# Side-chain changes in a minibinder against an actinomycete nucleic acid-binding protein

The target, a nucleic acid-binding protein from Actinomycetes, or possibly one domain of it: MADTYDFPDSLRQAQLELHQVTADLAALGRTLPWSVVPLPGWSRPDGHWYPSSRPDSPGWTEEQQQQVAALRARALELSATVSTHPFWDTVEKAKVVEARTALKHLHEHGDGHDETTADGTTSA

The starting binder, 67 residues long: SLSPLEIAIDVAYDLYKEVKGDEFEELEKYLTDGDYKVFGKAFLESPDNNELIDRLDEYFEEKKKNN

Structure prediction before any mutation:
Amino acid sequence: MADTYDFPDSLRQAQLELHQVTADLAALGRTLPWSVVPLPGWSRPDGHWYPSSRPDSPGWTEEQQQQVAALRARALELSATVSTHPFWDTVEKAKVVEARTALKHLHEHGDGHDETTADGTTSA
Amino acid sequence: SLSPLEIAIDVAYDLYKEVKGDEFEELEKYLTDGDYKVFGKAFLESPDNNELIDRLDEYFEEKKKNN
Repeated sequence: MADTYDFPDSLRQAQLELHQVTADLAALGRTLPWSVVPLPGWSRPDGHWYPSSRPDSPGWTEEQQQQVAALRARALELSATVSTHPFWDTVEKAKVVEARTALKHLHEHGDGHDETTADGTTSA
Repeated sequence: SLSPLEIAIDVAYDLYKEVKGDEFEELEKYLTDGDYKVFGKAFLESPDNNELIDRLDEYFEEKKKNN
């Protein structure tokens, strides 16, 4: 946990869920056809960092469309909850950017990550 | 506070970063205020997340060419 700031539980949970929803959207997008509606594939003459071709797309099912729409709506709702949370009024103005950044990294510190598990000396 | 554009920027930025990983991390160092607005506009205009990613990829490829 990023414990430099004492984030309220409501803010912590909103941010952690927002991160999870964002990850779910990214993972879902990797499994979906590149277009929502069925579209023929295409190719560009030149390769670039951006993809130079797309296969034919079968489009998305209604279920896939609903799944994406729900995740997008939830992400927007959570982002609004985080951005407008009253906690930010308690943070010194010069430190708000730092505090918001710390909150966005909350998911990275969940396990503490110390290599010392050391030890089992006190077992028992 | 609840500007639809500002919320869309936040969501789209984090989603693009999640999708691109290290590729975006390098670009992140050079973003301007105008670049951030592009995230929000793309999100609001592209209900399809793959189209959103493609628009941002195209935008940043053009930015690289001018760099």

The site has a helical part, including target Thr22, Leu25, Ala26, Arg72, Leu76, Ser79 and Lys104, and a loop region rich in aromatics, including Trp34, Trp49, Tyr50 and Trp60. The binder meets it mainly with helices 1 and 4, plus helix 3 and the loop that follows.

All structures and binding effects here are computed, and only experiments could confirm them. Each trial changes the binder and is compared with the parent sequence, the best design up to that point.

## Trial 1

In the loop before helix 4, p.Asp48Ser is predicted to be strongly advantageous. The aspartate lies against target Val36 and Trp60, nonpolar company for a carboxylate. Serine keeps the Trp60 contact and hydrogen-bonds to the backbone of target Trp34, while binder Asn49 gains a bond to the backbone of target Leu25. A small, neutral hydroxyl probably costs less to bury here. The variant becomes the parent sequence.

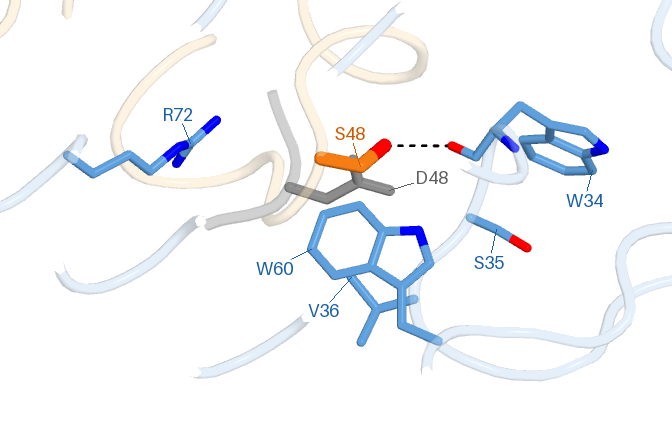
p.Asp48Ser near target Trp34, Val36 and Trp60, with the old side chain gray, the new one orange and target residues blue. Here and below, any dashes link polar atoms that lie close in one sampled model; only those that persist from model to model count as bonds in the text.

## Trial 2

With p.Lys20Arg in helix 1, p.Ser46Tyr in the loop and p.Glu61Asp in helix 4, predicted affinity rises. Arg20 rests on target Tyr50 as the lysine does, and Tyr46 preserves a backbone hydrogen bond to target Arg72. The shorter Asp61 still touches target His48, but gives up the hydrogen bond to it and the contact with target Trp49. Elsewhere, binder Glu23 gains a hydrogen bond to Tyr50, and binder Pro47 a backbone bond to Arg72. No single change can take the credit, and all three are carried forward.

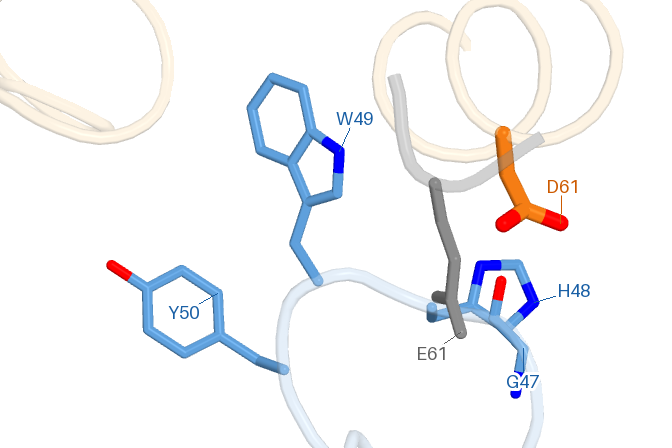
p.Glu61Asp beside target His48, Trp49 and Tyr50.

## Trial 3

Near the start of helix 1, p.Pro4Lys is predicted to be tolerated, with essentially no effect. Neither residue makes lasting contact with the target, which probably explains the indifference. The parent sequence keeps its proline.

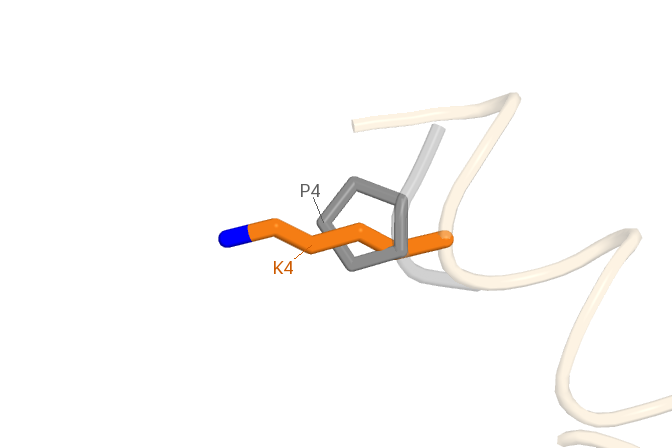
p.Pro4Lys, with no target residue near enough to draw.

## Trial 4

Combining p.Asp14Gln, p.Pro47Glu and p.Asn50Met makes the binder much less likely to bind, by the model. In helix 1, neutral Gln14 loses the salt bridge to target Lys104 and leans on Thr22. In the loop, Glu47 only grazes the target, without the proline's backbone bond to Arg72. In helix 4, Met50 touches target Arg30, Trp34 and Arg54 but lacks the asparagine's bond to the Gly29 backbone. Any of these lost polar contacts could matter, and the set is dropped.

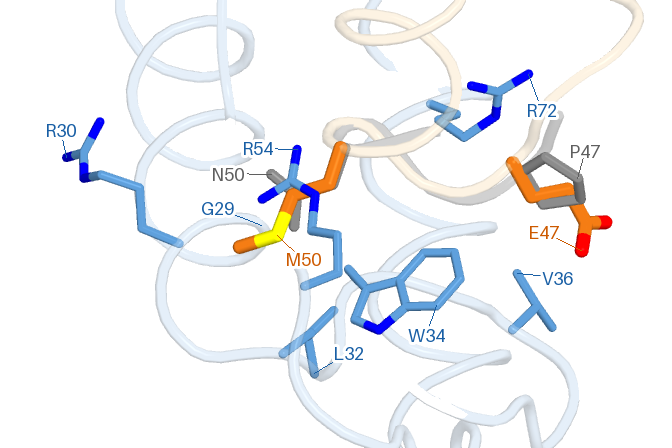
p.Asn50Met and p.Pro47Glu among target Gly29, Trp34, Arg54 and Arg72.

## Trial 5

The changes p.Glu23Met in helix 2 and p.Asn49Asp and p.Leu52Tyr in helix 4 are together predicted to be severely damaging. In the parent sequence, Glu23 hydrogen-bonds to target Tyr50, Asn49 bonds to target Arg72 and the Leu25 backbone, and Leu52 just reaches Arg72. The variant cannot be placed reliably on the target, so its contacts are unknown and the cause stays open. It is discarded.

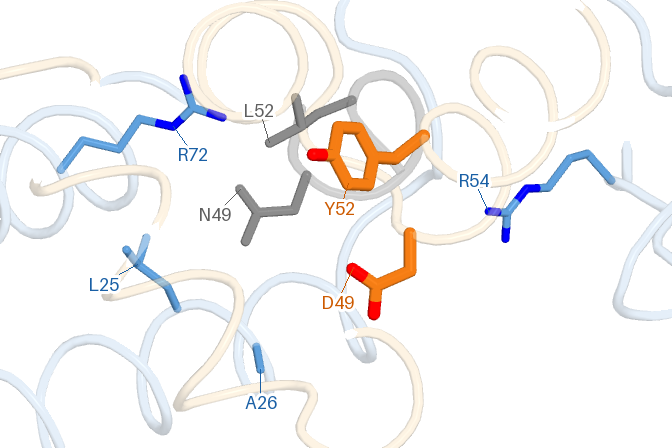
p.Asn49Asp and p.Leu52Tyr, laid onto the earlier design's pose, near target Leu25, Ala26, Arg54 and Arg72.

## Trial 6

With p.Asp14Glu alone, predicted affinity falls sharply. The charge is unchanged, yet the longer side chain abandons target Lys104, hydrogen-bonding to Gln15 and lying against Leu18 and Thr22. Binder Asp10 also loses its bond to target Ser79. The inference is that this position needs the right reach as well as the right charge, so Asp14 stays.

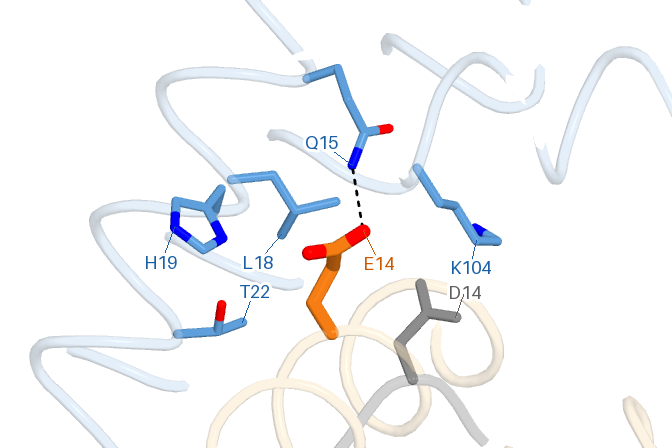
p.Asp14Glu with target Gln15, Leu18, Thr22 and Lys104.

## Trial 7

The aromatic substitutions p.Asp14Trp, p.Phe43Tyr and p.Tyr46Trp leave the binder far less likely to bind, by the model. Tyr43 in helix 3 and Trp46 in the loop retain the backbone bonds to target Arg72, and Tyr43 still covers target Leu76. Trp14, however, merely brushes target Thr22 and Lys104. The missing salt bridge is the likeliest cause, given trial 6, though it is not isolated here. None of the changes is kept.

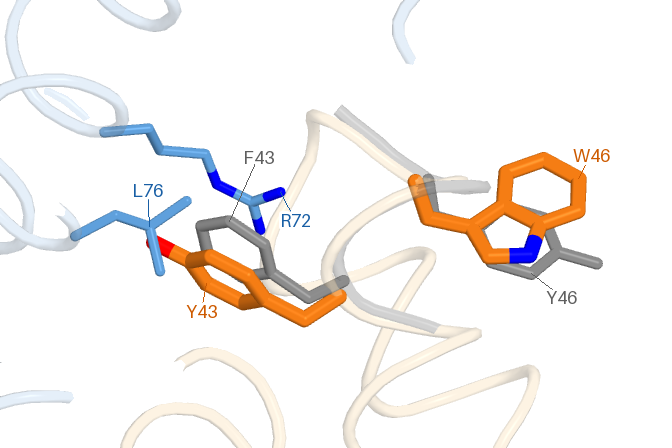
p.Phe43Tyr and p.Tyr46Trp next to target Arg72 and Leu76.

## Trial 8

Predicted affinity is about level when p.Phe24Gln and p.Leu27Phe in helix 2 accompany p.Glu51Lys in helix 4. Positions 24 and 27 both lose touch with target Trp49, and Lys51 holds on to target Trp34 but not Ser35. Binder Glu23 also leaves target Tyr50, while binder Glu18 and Asp54 pick up target Ala26 and Pro51, respectively. The lost contacts seem either minor or replaceable. The parent sequence stands.

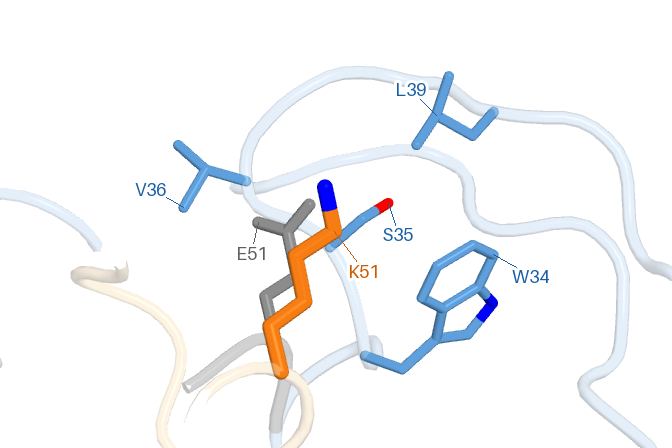
p.Glu51Lys beside target Trp34, Ser35, Val36 and Leu39.

## Trial 9

Together, p.Asp10Lys, p.Asn49Phe and p.Glu58Arg are predicted to be damaging. In helix 1, Lys10 trades a hydrogen bond to target Ser79 and a salt bridge to Lys104 for contact with Ser83. Phe49 lies against target Ala26 and Gly29 without the asparagine's hydrogen bonds. In helix 4, Arg58 puts positive charge near target Arg44, formerly its position's salt-bridge partner. The charge reversals plausibly hurt on this basic surface, and the variant is set aside.

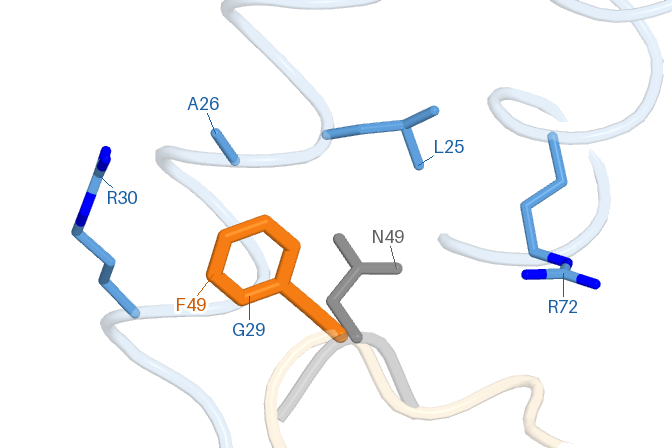
p.Asn49Phe near target Leu25, Ala26, Gly29 and Arg72.

## Trial 10

Restoring the original loop residue with p.Ser48Asp causes a steep fall in predicted affinity. The bond to the target Trp34 backbone disappears, and the carboxylate again sits against Val36 and Trp60. Further off, binder Arg20 and Glu23 let go of target Tyr50. This mirrors trial 1 in a different background, strengthening the case for Ser48, which is retained.

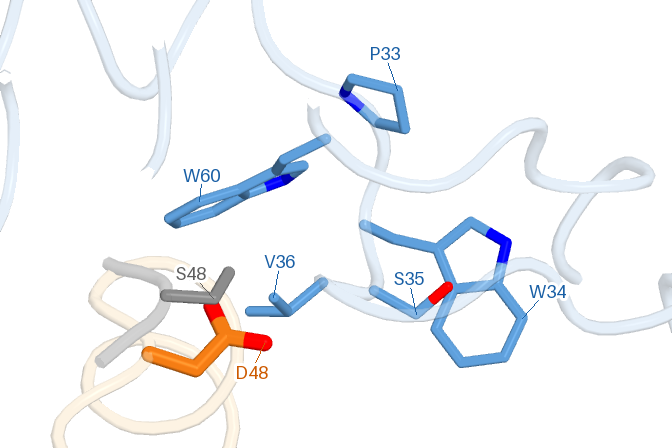
p.Ser48Asp with target Trp34, Ser35, Val36 and Trp60.

## Trial 11

In helix 2, p.Phe24Leu leaves the binder about as likely to bind, by the model. Both side chains only skim target Trp49. Binder Glu23 again loses its hydrogen bond to target Tyr50 at no evident cost, suggesting that this bond is dispensable. Phe24 remains.

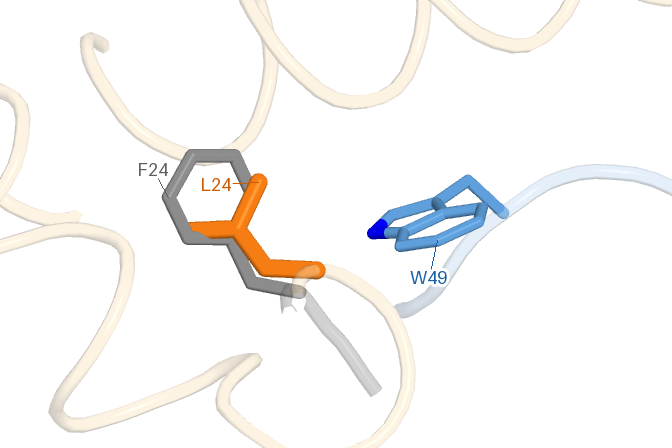
p.Phe24Leu beside target Trp49.

## Trial 12

The combination of p.Ala8Met, p.Glu23Ile and p.Asn49Val is predicted to be highly damaging. In the parent sequence, Ala8 in helix 1 lightly touches target Leu76, while Glu23 and Asn49 make the hydrogen bonds described in trial 5. No dependable binding arrangement emerges for the variant. Methionine might crowd the helical interface, or the polar groups might be missed, but the contacts cannot tell us. The set is not kept.

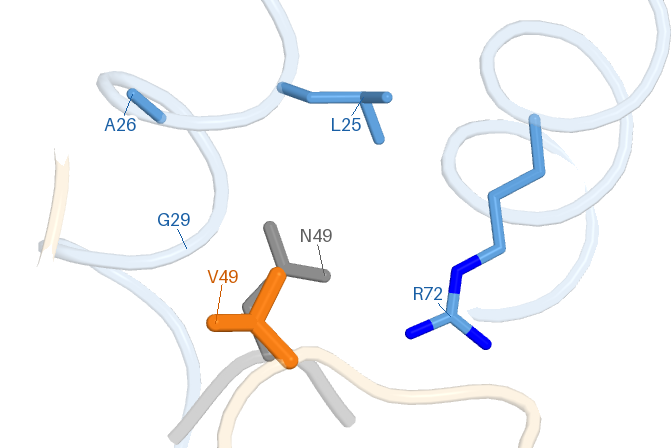
p.Asn49Val near target Leu25, Ala26, Gly29 and Arg72.

## Trial 13

Pairing p.Lys41Glu in helix 3 with p.Asn49Thr is predicted to be advantageous. Position 41 has no persistent target contact with either side chain. Thr49 gives up the hydrogen bonds to target Leu25 and Arg72 and only brushes Leu25. Binder Pro47 loses its bond to Arg72, while binder Asp14 gains close contact with target Lys104.

The contacts do not readily explain the gain. Threonine may suit the start of helix 4, or the added negative charge may help at a distance. Either way, Asn49's bonds appear not to be essential, and both changes enter the parent sequence.

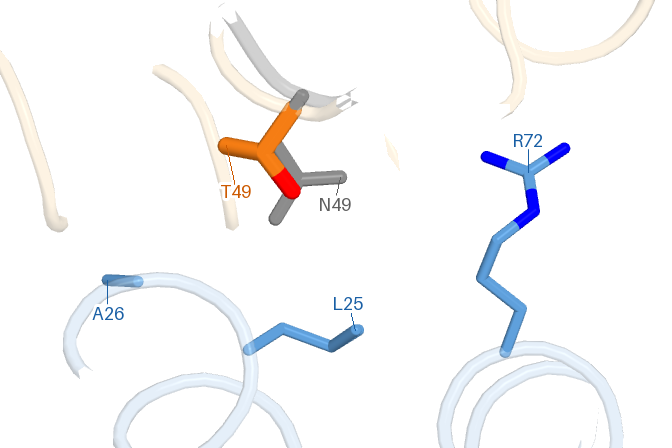
p.Asn49Thr near target Leu25, Ala26 and Arg72.

## Trial 14

With p.Asp10Ser, p.Glu51Phe and p.Asp54Glu, predicted affinity falls a long way. Ser10 still hydrogen-bonds to target Ser79 but has no salt bridge to Lys104. Phe51 keeps target Trp34 and loses Ser35. In helix 4, Glu54 preserves the salt bridge to target Arg54 but shifts from Trp42 to Pro51. The lost charge at position 10 is a reasonable suspect, though the other changes may contribute. All three are dropped.

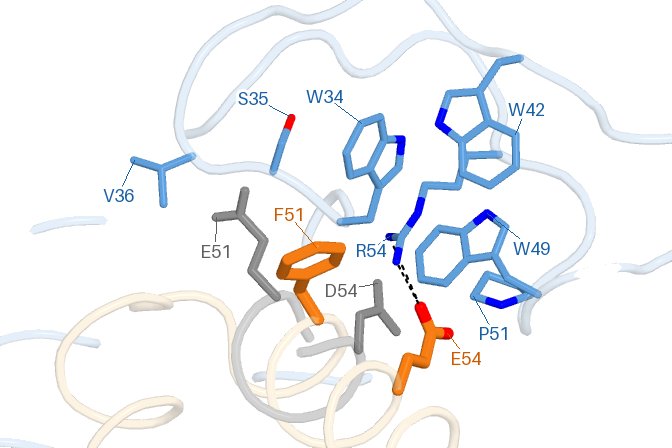
p.Glu51Phe and p.Asp54Glu among target Trp34, Trp42, Pro51 and Arg54.

## Trial 15

On its own, p.Asn50Phe makes the binder less likely to bind, by the model. The ring lies against target Trp34 and Arg54, as the asparagine does, but the hydrogen bonds to the Gly29 backbone and to Arg54 are gone. Binder Asp61 also loses the bond it now makes to target His48. Nonpolar bulk apparently cannot replace the amide, consistent with Met50 in trial 4. Asn50 stays.

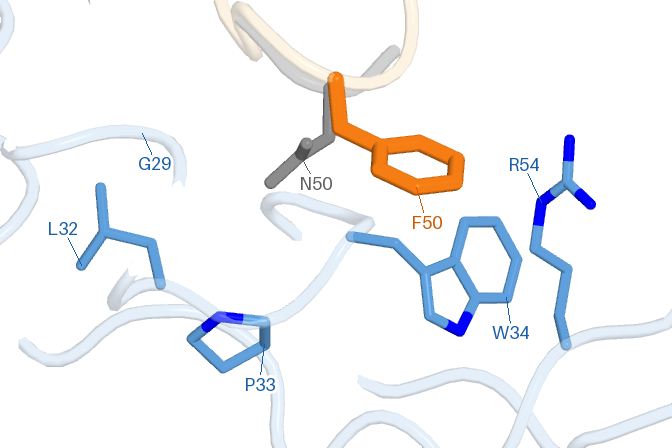
p.Asn50Phe with target Gly29, Pro33, Trp34 and Arg54.

## Trial 16

Toward the end of helix 4, p.Lys64Leu is predicted to be tolerated, with no clear gain. Leucine settles against target Trp49, which the lysine hardly reaches, and binder Tyr16 and Phe60 also engage that ring. Extra contact at this edge seems to add little, so the parent sequence is unchanged.

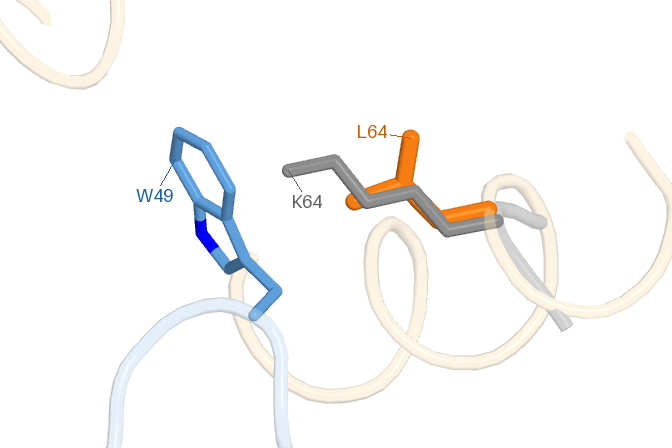
p.Lys64Leu beside target Trp49.

## Trial 17

In helix 1, p.Asp10Asn, p.Tyr16Phe and p.Glu18Asp together bring a large fall in predicted affinity. Asn10 loses both the hydrogen bond to target Ser79 and the salt bridge to Lys104, and binder Asp14 sits less snugly against that lysine. Phe16 makes fuller contact with target Trp49, while Asp18 moves from target Thr22 and Ala23 to Ala26. Suspicion again falls on position 10, although it never changes alone. The variant is not adopted.

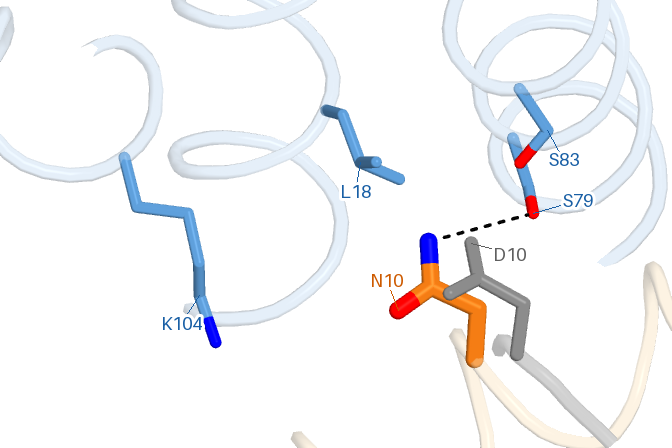
p.Asp10Asn near target Leu18, Ser79, Ser83 and Lys104.

## What the target wants

The best design overall comes from trial 13: SLSPLEIAIDVAYDLYKEVRGDEFEELEKYLTDGDYKVFGEAFLEYPSTNELIDRLDEYFDEKKKNN

It carries p.Lys20Arg, p.Lys41Glu, p.Ser46Tyr, p.Asp48Ser, p.Asn49Thr and p.Glu61Asp. Its interface is modelled with confidence, and it is predicted to bind far better than the starting binder.

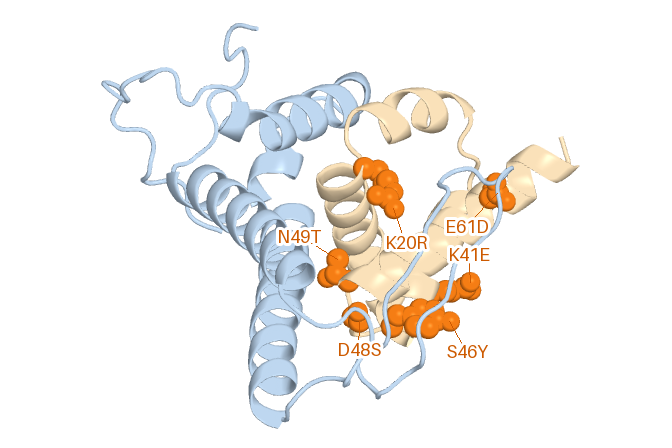
The final complex, with the target pale blue, the binder pale orange and side chains that differ from the start as orange spheres.

On the helical side, the predictions favor aspartates at binder positions 10 and 14, both paired with target Lys104. The evidence is direct at 14, where even glutamate fares badly, and circumstantial at 10. Nearby, nonpolar binder Ile7, Val11, Leu15 and Phe43 cover the surface around target Leu25, Ala26, Leu76 and Ala80, though their individual contributions are not isolated. Binder positions 43 and 46 hold target Arg72 through their backbones.

Against the target's loops, the predictions favor small polar side chains that reach its backbone: Ser48 for target Trp34 and Asn50 for target Gly29. Thr49 is favored in company with Glu41. Binder Asp54 and Glu58 complement target Arg54 and Arg44, while binder positions 4, 24 and 64 accept the substitutions tried with little effect.

The predictions argue against aspartate at binder position 48, large nonpolar residues at 50, replacing either aspartate that faces target Lys104 and, more tentatively, positive charge opposite target Arg44.